The target is a VOC family protein from Eubacteriales. Its binding site consists mainly of strands and their adjoining loops, which present a mix of hydrophobic side chains, polar side chains and accessible backbone.

Target sequence: MMEQKLFTNRVMQVAILCRDIKKTTEAWAKFLGVPVPPIVTTAPYEKTQAVYRGEPCHARIYQSFFNFENIQYELISPMDDTPSVWLEYLEKNGEGLHHIAFGVKNMKETLEKLDAEGMPTVAKGEYTGGRYAYIDSVDQLTMMLELLEND

The binder is a 126-residue nanobody with this starting sequence: QVQLQESGGGLVQAGGSLTLSCAVSGLPSSVNAFGWFRQAPGKEREFVAAIRWFMGNTYYTDSVKGRFTISRDNAKNTVFLQMNSLKPEDTAVYYCAATENNDLAAAIYEDEYIYWGQGTQVTVSS

Folding the sequences together gives this model.
Amino acid sequence: MMEQKLFTNRVMQVAILCRDIKKTTEAWAKFLGVPVPPIVTTAPYEKTQAVYRGEPCHARIYQSFFNFENIQYELISPMDDTPSVWLEYLEKNGEGLHHIAFGVKNMKETLEKLDAEGMPTVAKGEYTGGRYAYIDSVDQLTMMLELLEND
Amino acid sequence: QVQLQESGGGLVQAGGSLTLSCAVSGLPSSVNAFGWFRQAPGKEREFVAAIRWFMGNTYYTDSVKGRFTISRDNAKNTVFLQMNSLKPEDTAVYYCAATENNDLAAAIYEDEYIYWGQGTQVTVSS
Repeated sequence: MMEQKLFTNRVMQVAILCRDIKKTTEAWAKFLGVPVPPIVTTAPYEKTQAVYRGEPCHARIYQSFFNFENIQYELISPMDDTPSVWLEYLEKNGEGLHHIAFGVKNMKETLEKLDAEGMPTVAKGEYTGGRYAYIDSVDQLTMMLELLEND
Repeated sequence: QVQLQESGGGLVQAGGSLTLSCAVSGLPSSVNAFGWFRQAPGKEREFVAAIRWFMGNTYYTDSVKGRFTISRDNAKNTVFLQMNSLKPEDTAVYYCAATENNDLAAAIYEDEYIYWGQGTQVTVSS
């Protein structure tokens, strides 16, 4: 898989779905002995241009972050019932691991190769300074991937 | 206690280069991004560049795009600003700052930053 060095050798983030992000964030902060981080929201559609299964996606999520020494730990929760990669996964699998994130150098080529290997793109969008994509990789890798390409 | 310590400033001729460093100690788990700001004499402090600590995406003010590069080394807890093709207009005190906001679109606003360094002087002679 990594012959072309499509991914970095570094997992940048692990993300966990939860139903009650306030309670979960507080529990993690208490366990770690740190202040409770803020709960924030993703940007709206006009900024992300998000696509979910080929359609414009207006879904937003709540997020909180714990930045460990070597990896970012993200808690996420859907804000509402708008269809999304996050809500779909939560409804099917419940709370727990949603994805790990890798950086890539050529998003388009990477997505095409993964799709050819049976791991199609489920969702994608933009953030300031780059773009992301979620990969349906559970059958092959037993987990979902998020890919990040920075400008 | 979080501390940000800039270094690498100095006097340089126009067209020259400098690398600023920002040593970070006591980094709390809530900090998500770092920025460089600068303040020229008699001017308001202005945004230069920002980087998300883990994801590494960056954002630059237009006047420095292509000339300045922000980067970080997570293992060494250091943020850098590589400044090339320096102009007299780049003369300023440069500040390193940290924010808990994970959105780089908000990172251009100085009031989003809660931890600040003391600043380092950069002087570009013609």

Residues are numbered sequentially along each chain, not by an antibody scheme. All structures and outcomes here come from computation, with no experimental measurement behind them.

In the starting design, CDR1 residues S29, V31 and N32 hydrogen bond to target N67. In CDR2, F54 and M55 rest against target residues including I71, M12 and L148, while CDR3 reaches target F65 and T128. Each variant is built on and compared with the baseline, meaning the best design so far.

N102M/L104D is likely a large setback. In the baseline, these CDR3 positions lie against target F65 and T128, respectively, but the variant cannot be placed reliably on the target. Replacing a leucine with a charged side chain may carry a desolvation cost, although the two effects cannot be separated. Neither substitution is kept.

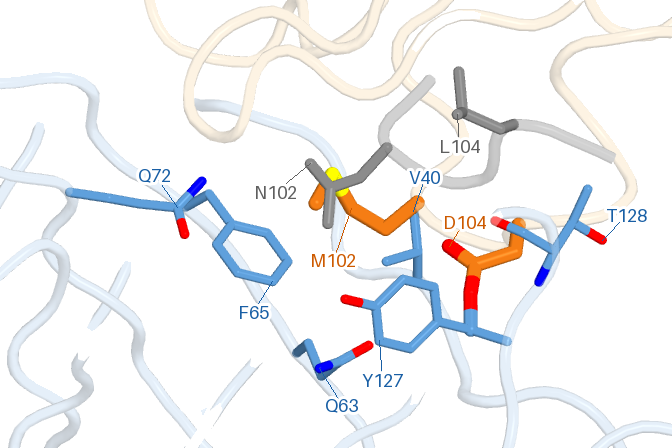
N102M/L104D, with old side chains in gray, new ones in orange and target residues, including F65, Q72 and T128, in blue. In every panel, a dashed line is a polar contact in that particular model; the text goes by what most predictions agree on, which may be fewer bonds.

If S29T/N57H is made, predicted binding is much poorer. Binder S29 pairs its backbone with target N67, while binder N57 sits among target Y127, G129 and N150 and hydrogen bonds to the T128 backbone. Added branching or a ring might disturb these close fits, but the variant yields no dependable structure to show it. The baseline stands.

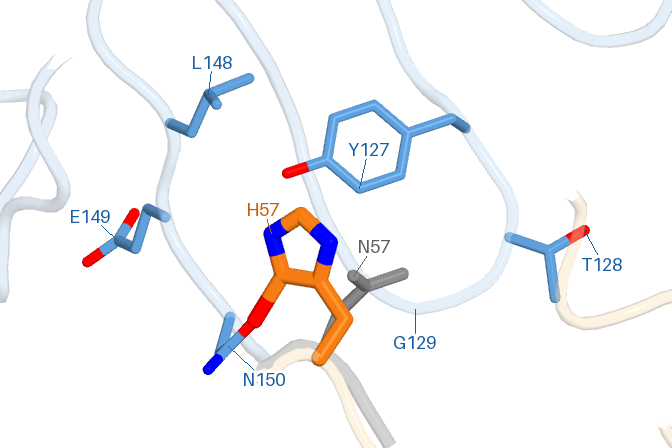
N57H beside target Y127, T128, G129 and N150.

With F54L/M55Y, modelled binding deteriorates sharply. In the baseline, F54 covers target N67, N70, I71 and Q72, and M55 lies against target M12, Q13 and L148. The variant's position is unresolved. A rigid tyrosine may fit poorly where flexible methionine sits, though the loss of the phenylalanine ring could also matter. Both substitutions are dropped.

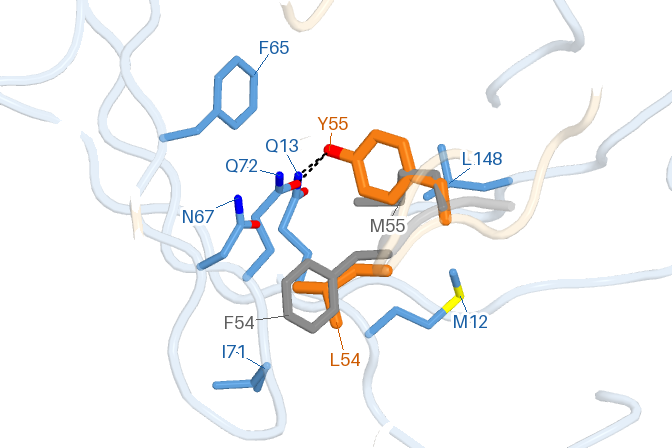
F54L/M55Y among target M12, Q13, N67, I71, Q72 and L148.

Computationally, the binder carrying N57Y binds far less favorably than the baseline. This single CDR2 substitution is enough to leave the binding mode uncertain, and it is discarded. The target loop around T128 and G129 plausibly suits a compact amide that can hydrogen bond to its backbone better than a bulky aromatic ring.

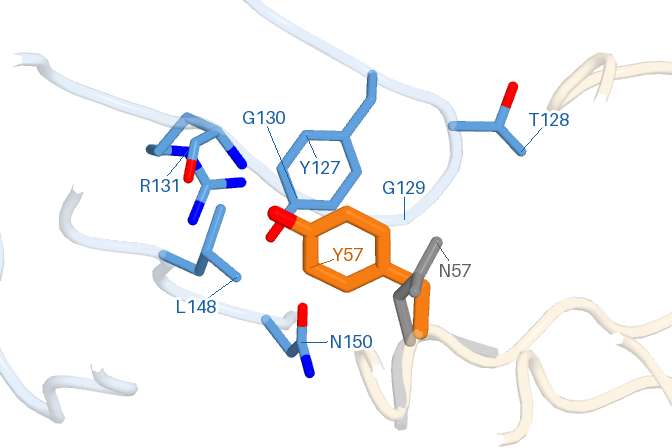
N57Y laid onto the earlier design's pose, with target Y127, T128, G129 and N150.

P28N/N32Q is likely an improvement. In CDR1, P28 has no steady partner, whereas N28 meets target V34. Binder N32 hydrogen bonds to target N67 and Q72; the longer Q32 keeps the Q72 bond, lies against target F65 and bonds to its backbone instead of to N67. New hydrogen bonds also join binder S29 to the target N67 backbone, binder S30 to the target P35 backbone, and binder N102 to target Q72.

Some earlier contacts disappear, including that of binder N57 with target Y127. The wider polar network may outweigh these losses, but neither substitution can be credited alone. Both enter the baseline.

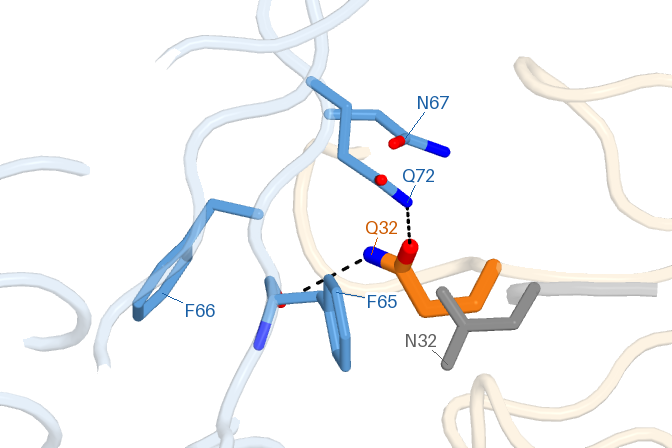
N32Q with target F65, F66, N67 and Q72.

If S29L/F54I is made, binding is expected to be poorer. Binder L29 reaches the hydrophobic target residues L32, V34 and F68 and retains backbone pairing with target N67, but it lacks the hydroxyl that serine bonds to that backbone. Binder I54 keeps the contacts with target N70, I71 and Q72 and adds N67. The lost hydrogen bond is a possible cause, and the pair is not retained.

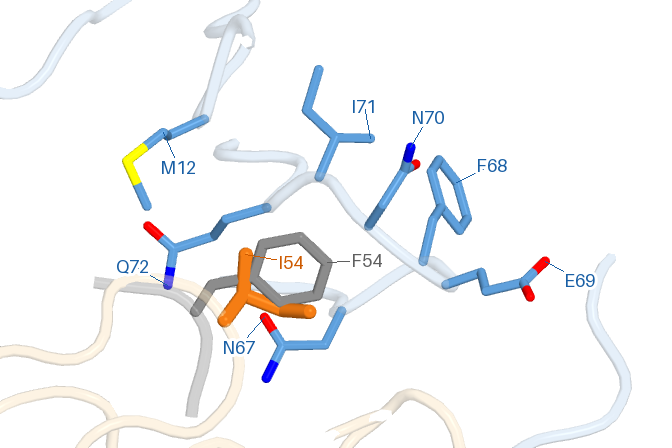
F54I with target N67, N70, I71 and Q72.

With S29L/E100S, predicted binding deteriorates. Binder L29 again trades the serine hydrogen bond for hydrophobic contact. In CDR3, E100 rests against target P38, and S100 touches both P37 and P38. Because S29L recurs in two unfavorable pairs, it is the likelier cause, although it is not tested alone. The baseline is unchanged.

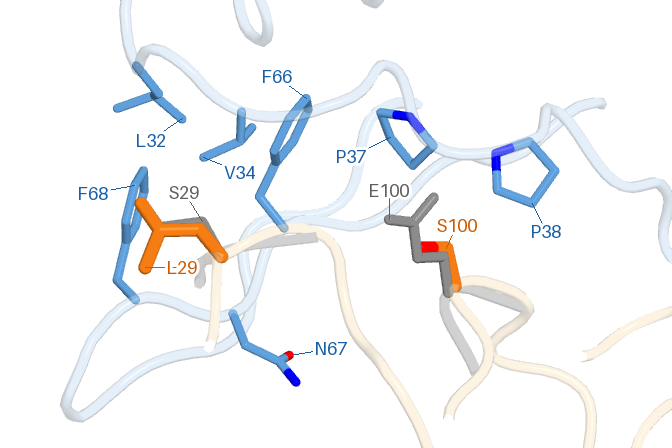
S29L/E100S with target L32, V34, P37, P38, N67 and F68.

Computationally, the binder carrying F54I/M55L binds more favorably than the baseline. Binder I54 adds target N67 to the N70, I71 and Q72 contacts of phenylalanine. Binder L55 gives up target Q13 but still meets M12, Q72 and L148, and its backbone still bonds to target N150. Compact, branched aliphatic side chains may fit this surface more closely, though their separate contributions are unknown. Both are carried forward.

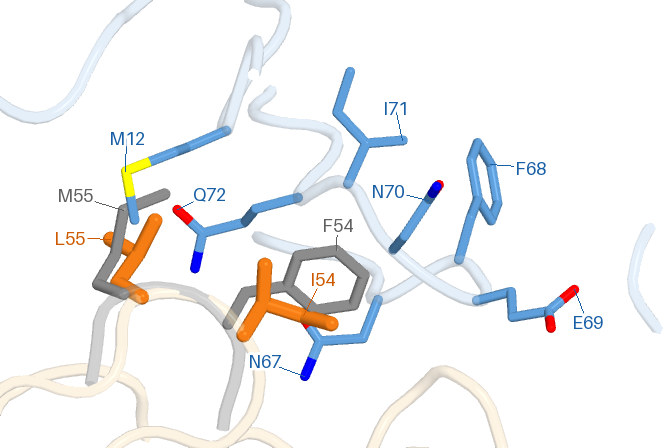
F54I/M55L with target M12, N67, N70, I71 and Q72.

N28R/L55Y is likely a major setback. In the baseline, N28 touches target V34 and L55 sits against target M12, Q72 and L148; the variant has no trustworthy docked arrangement. Tyrosine at binder position 55 has now accompanied this result twice, which suggests limited room there, although a charged arginine beside V34 may also contribute. Neither is kept.

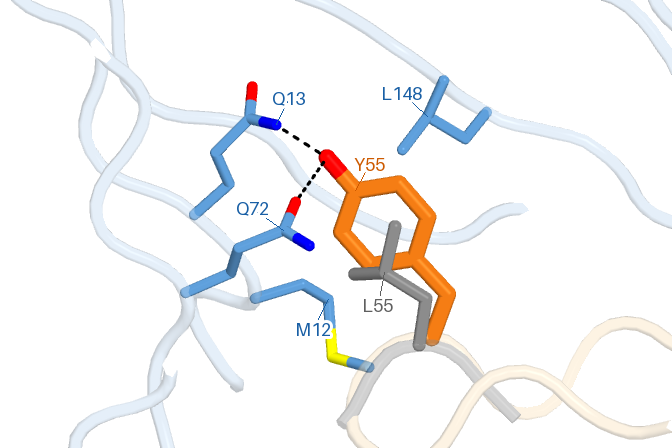
L55Y with target M12, Q13, Q72 and L148.

If N28I/W53L is made, modelled binding is far poorer. Binder N28 contacts target V34, while W53 in CDR2 only grazes target N67. No well-defined complex emerges for the variant, and these modest contacts do not explain so large a loss. Either residue might help to shape its own loop. The baseline stands.

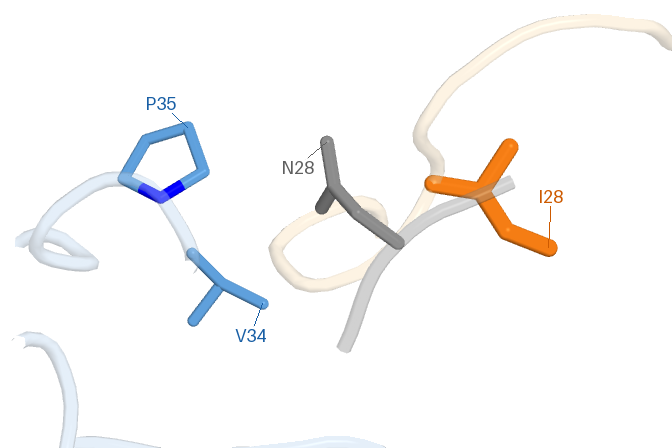
N28I beside target V34 and P35.

With E100L, predicted binding improves. Both glutamate and leucine only brush the target stretch P35, V36, P37 and P38, and the contact gained lies elsewhere, between binder S30 and target V34. Direct contacts therefore explain little. Removing a charge beside this nonpolar stretch may help, as may a small adjustment of the binder loops. E100L joins the baseline.

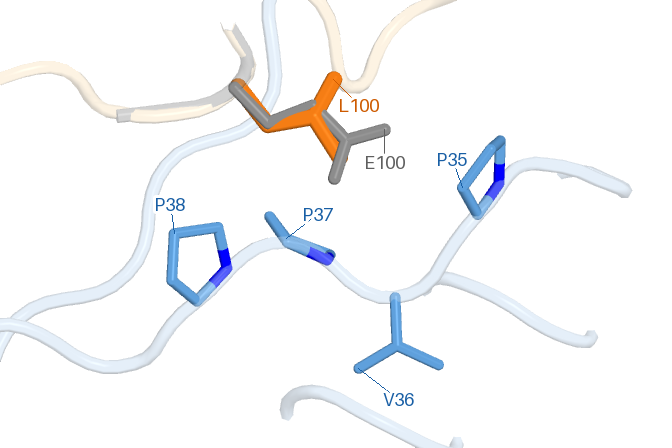
E100L alongside target P35, V36, P37 and P38.

Computationally, the binder carrying N101K binds much less favorably than the baseline. In CDR3, N101 skims target P38 and V40, whereas K101 presses against both. Binder L100 gains contact with target P38 and binder N57 bonds to the target T128 backbone, while binder S30 loses target V34. The contacts do not account for the decline, but a charge placed against nonpolar residues may be costly. N101 is retained.

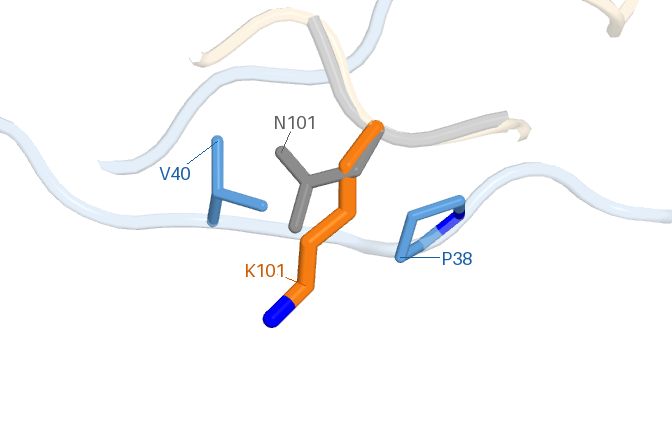
N101K with target P38 and V40.

Q32L is likely a setback. The binder's new leucine lies against target F65, F66 and N67 but cannot reproduce glutamine's hydrogen bonds to the F65 backbone and target Q72. As a lone substitution, it suggests that these polar partners matter more here than added hydrophobic contact. Q32 stays.

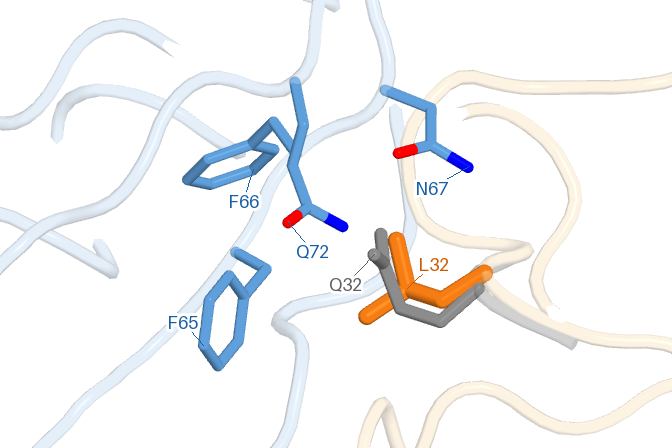
Q32L with target F65, F66, N67 and Q72.

If S29A/N102L is made, binding is expected to be much poorer. Binder A29 keeps backbone pairing with target N67 and touches F66, but the serine side-chain bond is gone. Binder L102 still meets target F65 yet loses asparagine's hydrogen bond to target Q72, and binder Q32 loses its Q72 bond too. Erosion of the polar network is a plausible cause, with each substitution's share unknown. Both are dropped.

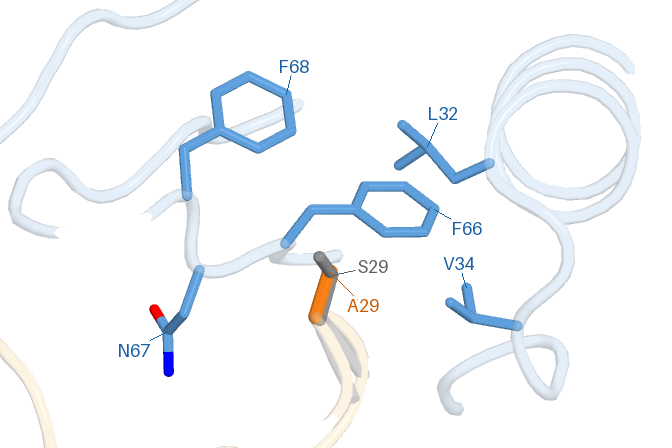
S29A with target V34, F66, N67 and F68.

With A105Y/Y115V, computed binding deteriorates. In CDR3, Y105 contacts target T128 just as alanine does, so its extra bulk finds no new partner. Binder Y115 lightly touches target P35, whereas V115 makes no lasting contact. These small differences leave the result largely unexplained, and the baseline is unchanged.

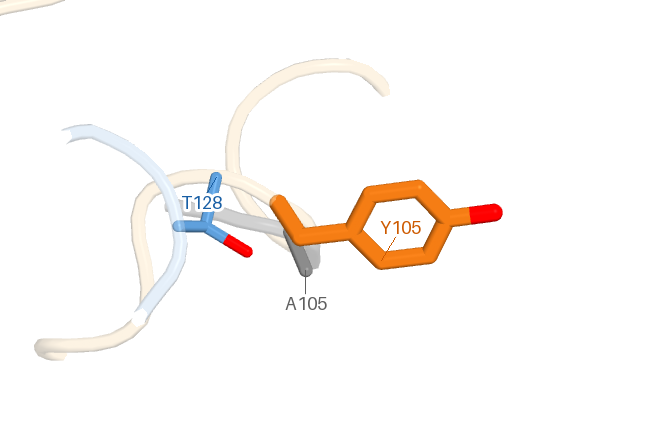
A105Y beside target T128.

Computationally, the binder carrying S29F/N57Y binds far less favorably than the baseline. Binder F29 reaches target L32, V34 and F68 but forfeits the side-chain bond to the N67 backbone. Binder Y57 meets target M12 and N150 and loses asparagine's bond to the G129 backbone.

Although binder I54 gains a backbone bond to target R10, binder L55 loses target L148 and N150, and binder Y59 loses target T128. This suggests that CDR2 is displaced, consistent with the earlier result for N57Y alone. Neither substitution is kept.

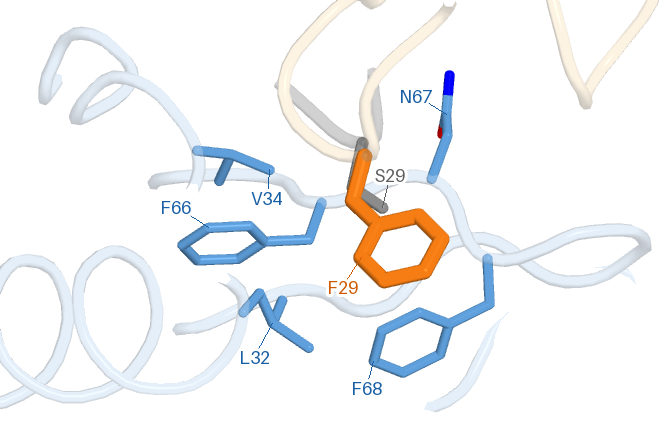
S29F with target L32, V34, N67 and F68.

The best design overall carries P28N/N32Q/F54I/M55L/E100L. It is predicted to bind far better than the starting design, and its interface is modelled with confidence.

Final sequence: QVQLQESGGGLVQAGGSLTLSCAVSGLNSSVQAFGWFRQAPGKEREFVAAIRWILGNTYYTDSVKGRFTISRDNAKNTVFLQMNSLKPEDTAVYYCAATLNNDLAAAIYEDEYIYWGQGTQVTVSS

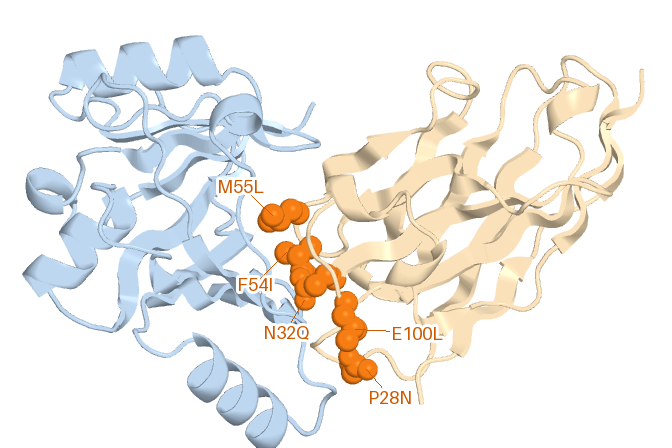
The whole final complex, with the target in pale blue, the binder in pale orange and side chains that differ from the start as orange spheres.

Against this target, the predictions favor a hydrogen-bonded core flanked by moderately sized hydrophobic side chains. On the binder, the core calls for serine at 29 to bond to the target N67 backbone, glutamine at 32 to bridge the target F65 backbone and Q72, and asparagine at 102 to share Q72. A compact amide at binder position 57 suits the target backbone around G129. Isoleucine and leucine at binder positions 54 and 55 are favored as a pair over target I71, M12 and L148. Along the nonpolar target loop from V34 to V40, the preferred design presents the uncharged residues N28, S30, L100 and N101.

The predictions disfavor trading hydrogen bonds for hydrophobic contact, even when the new side chain touches more of the target. Single substitutions argue against binder leucine at 32, tyrosine at 57 and lysine at 101. Paired substitutions argue, less directly, against tyrosine at 55 and against replacing binder S29, W53, N102 or L104.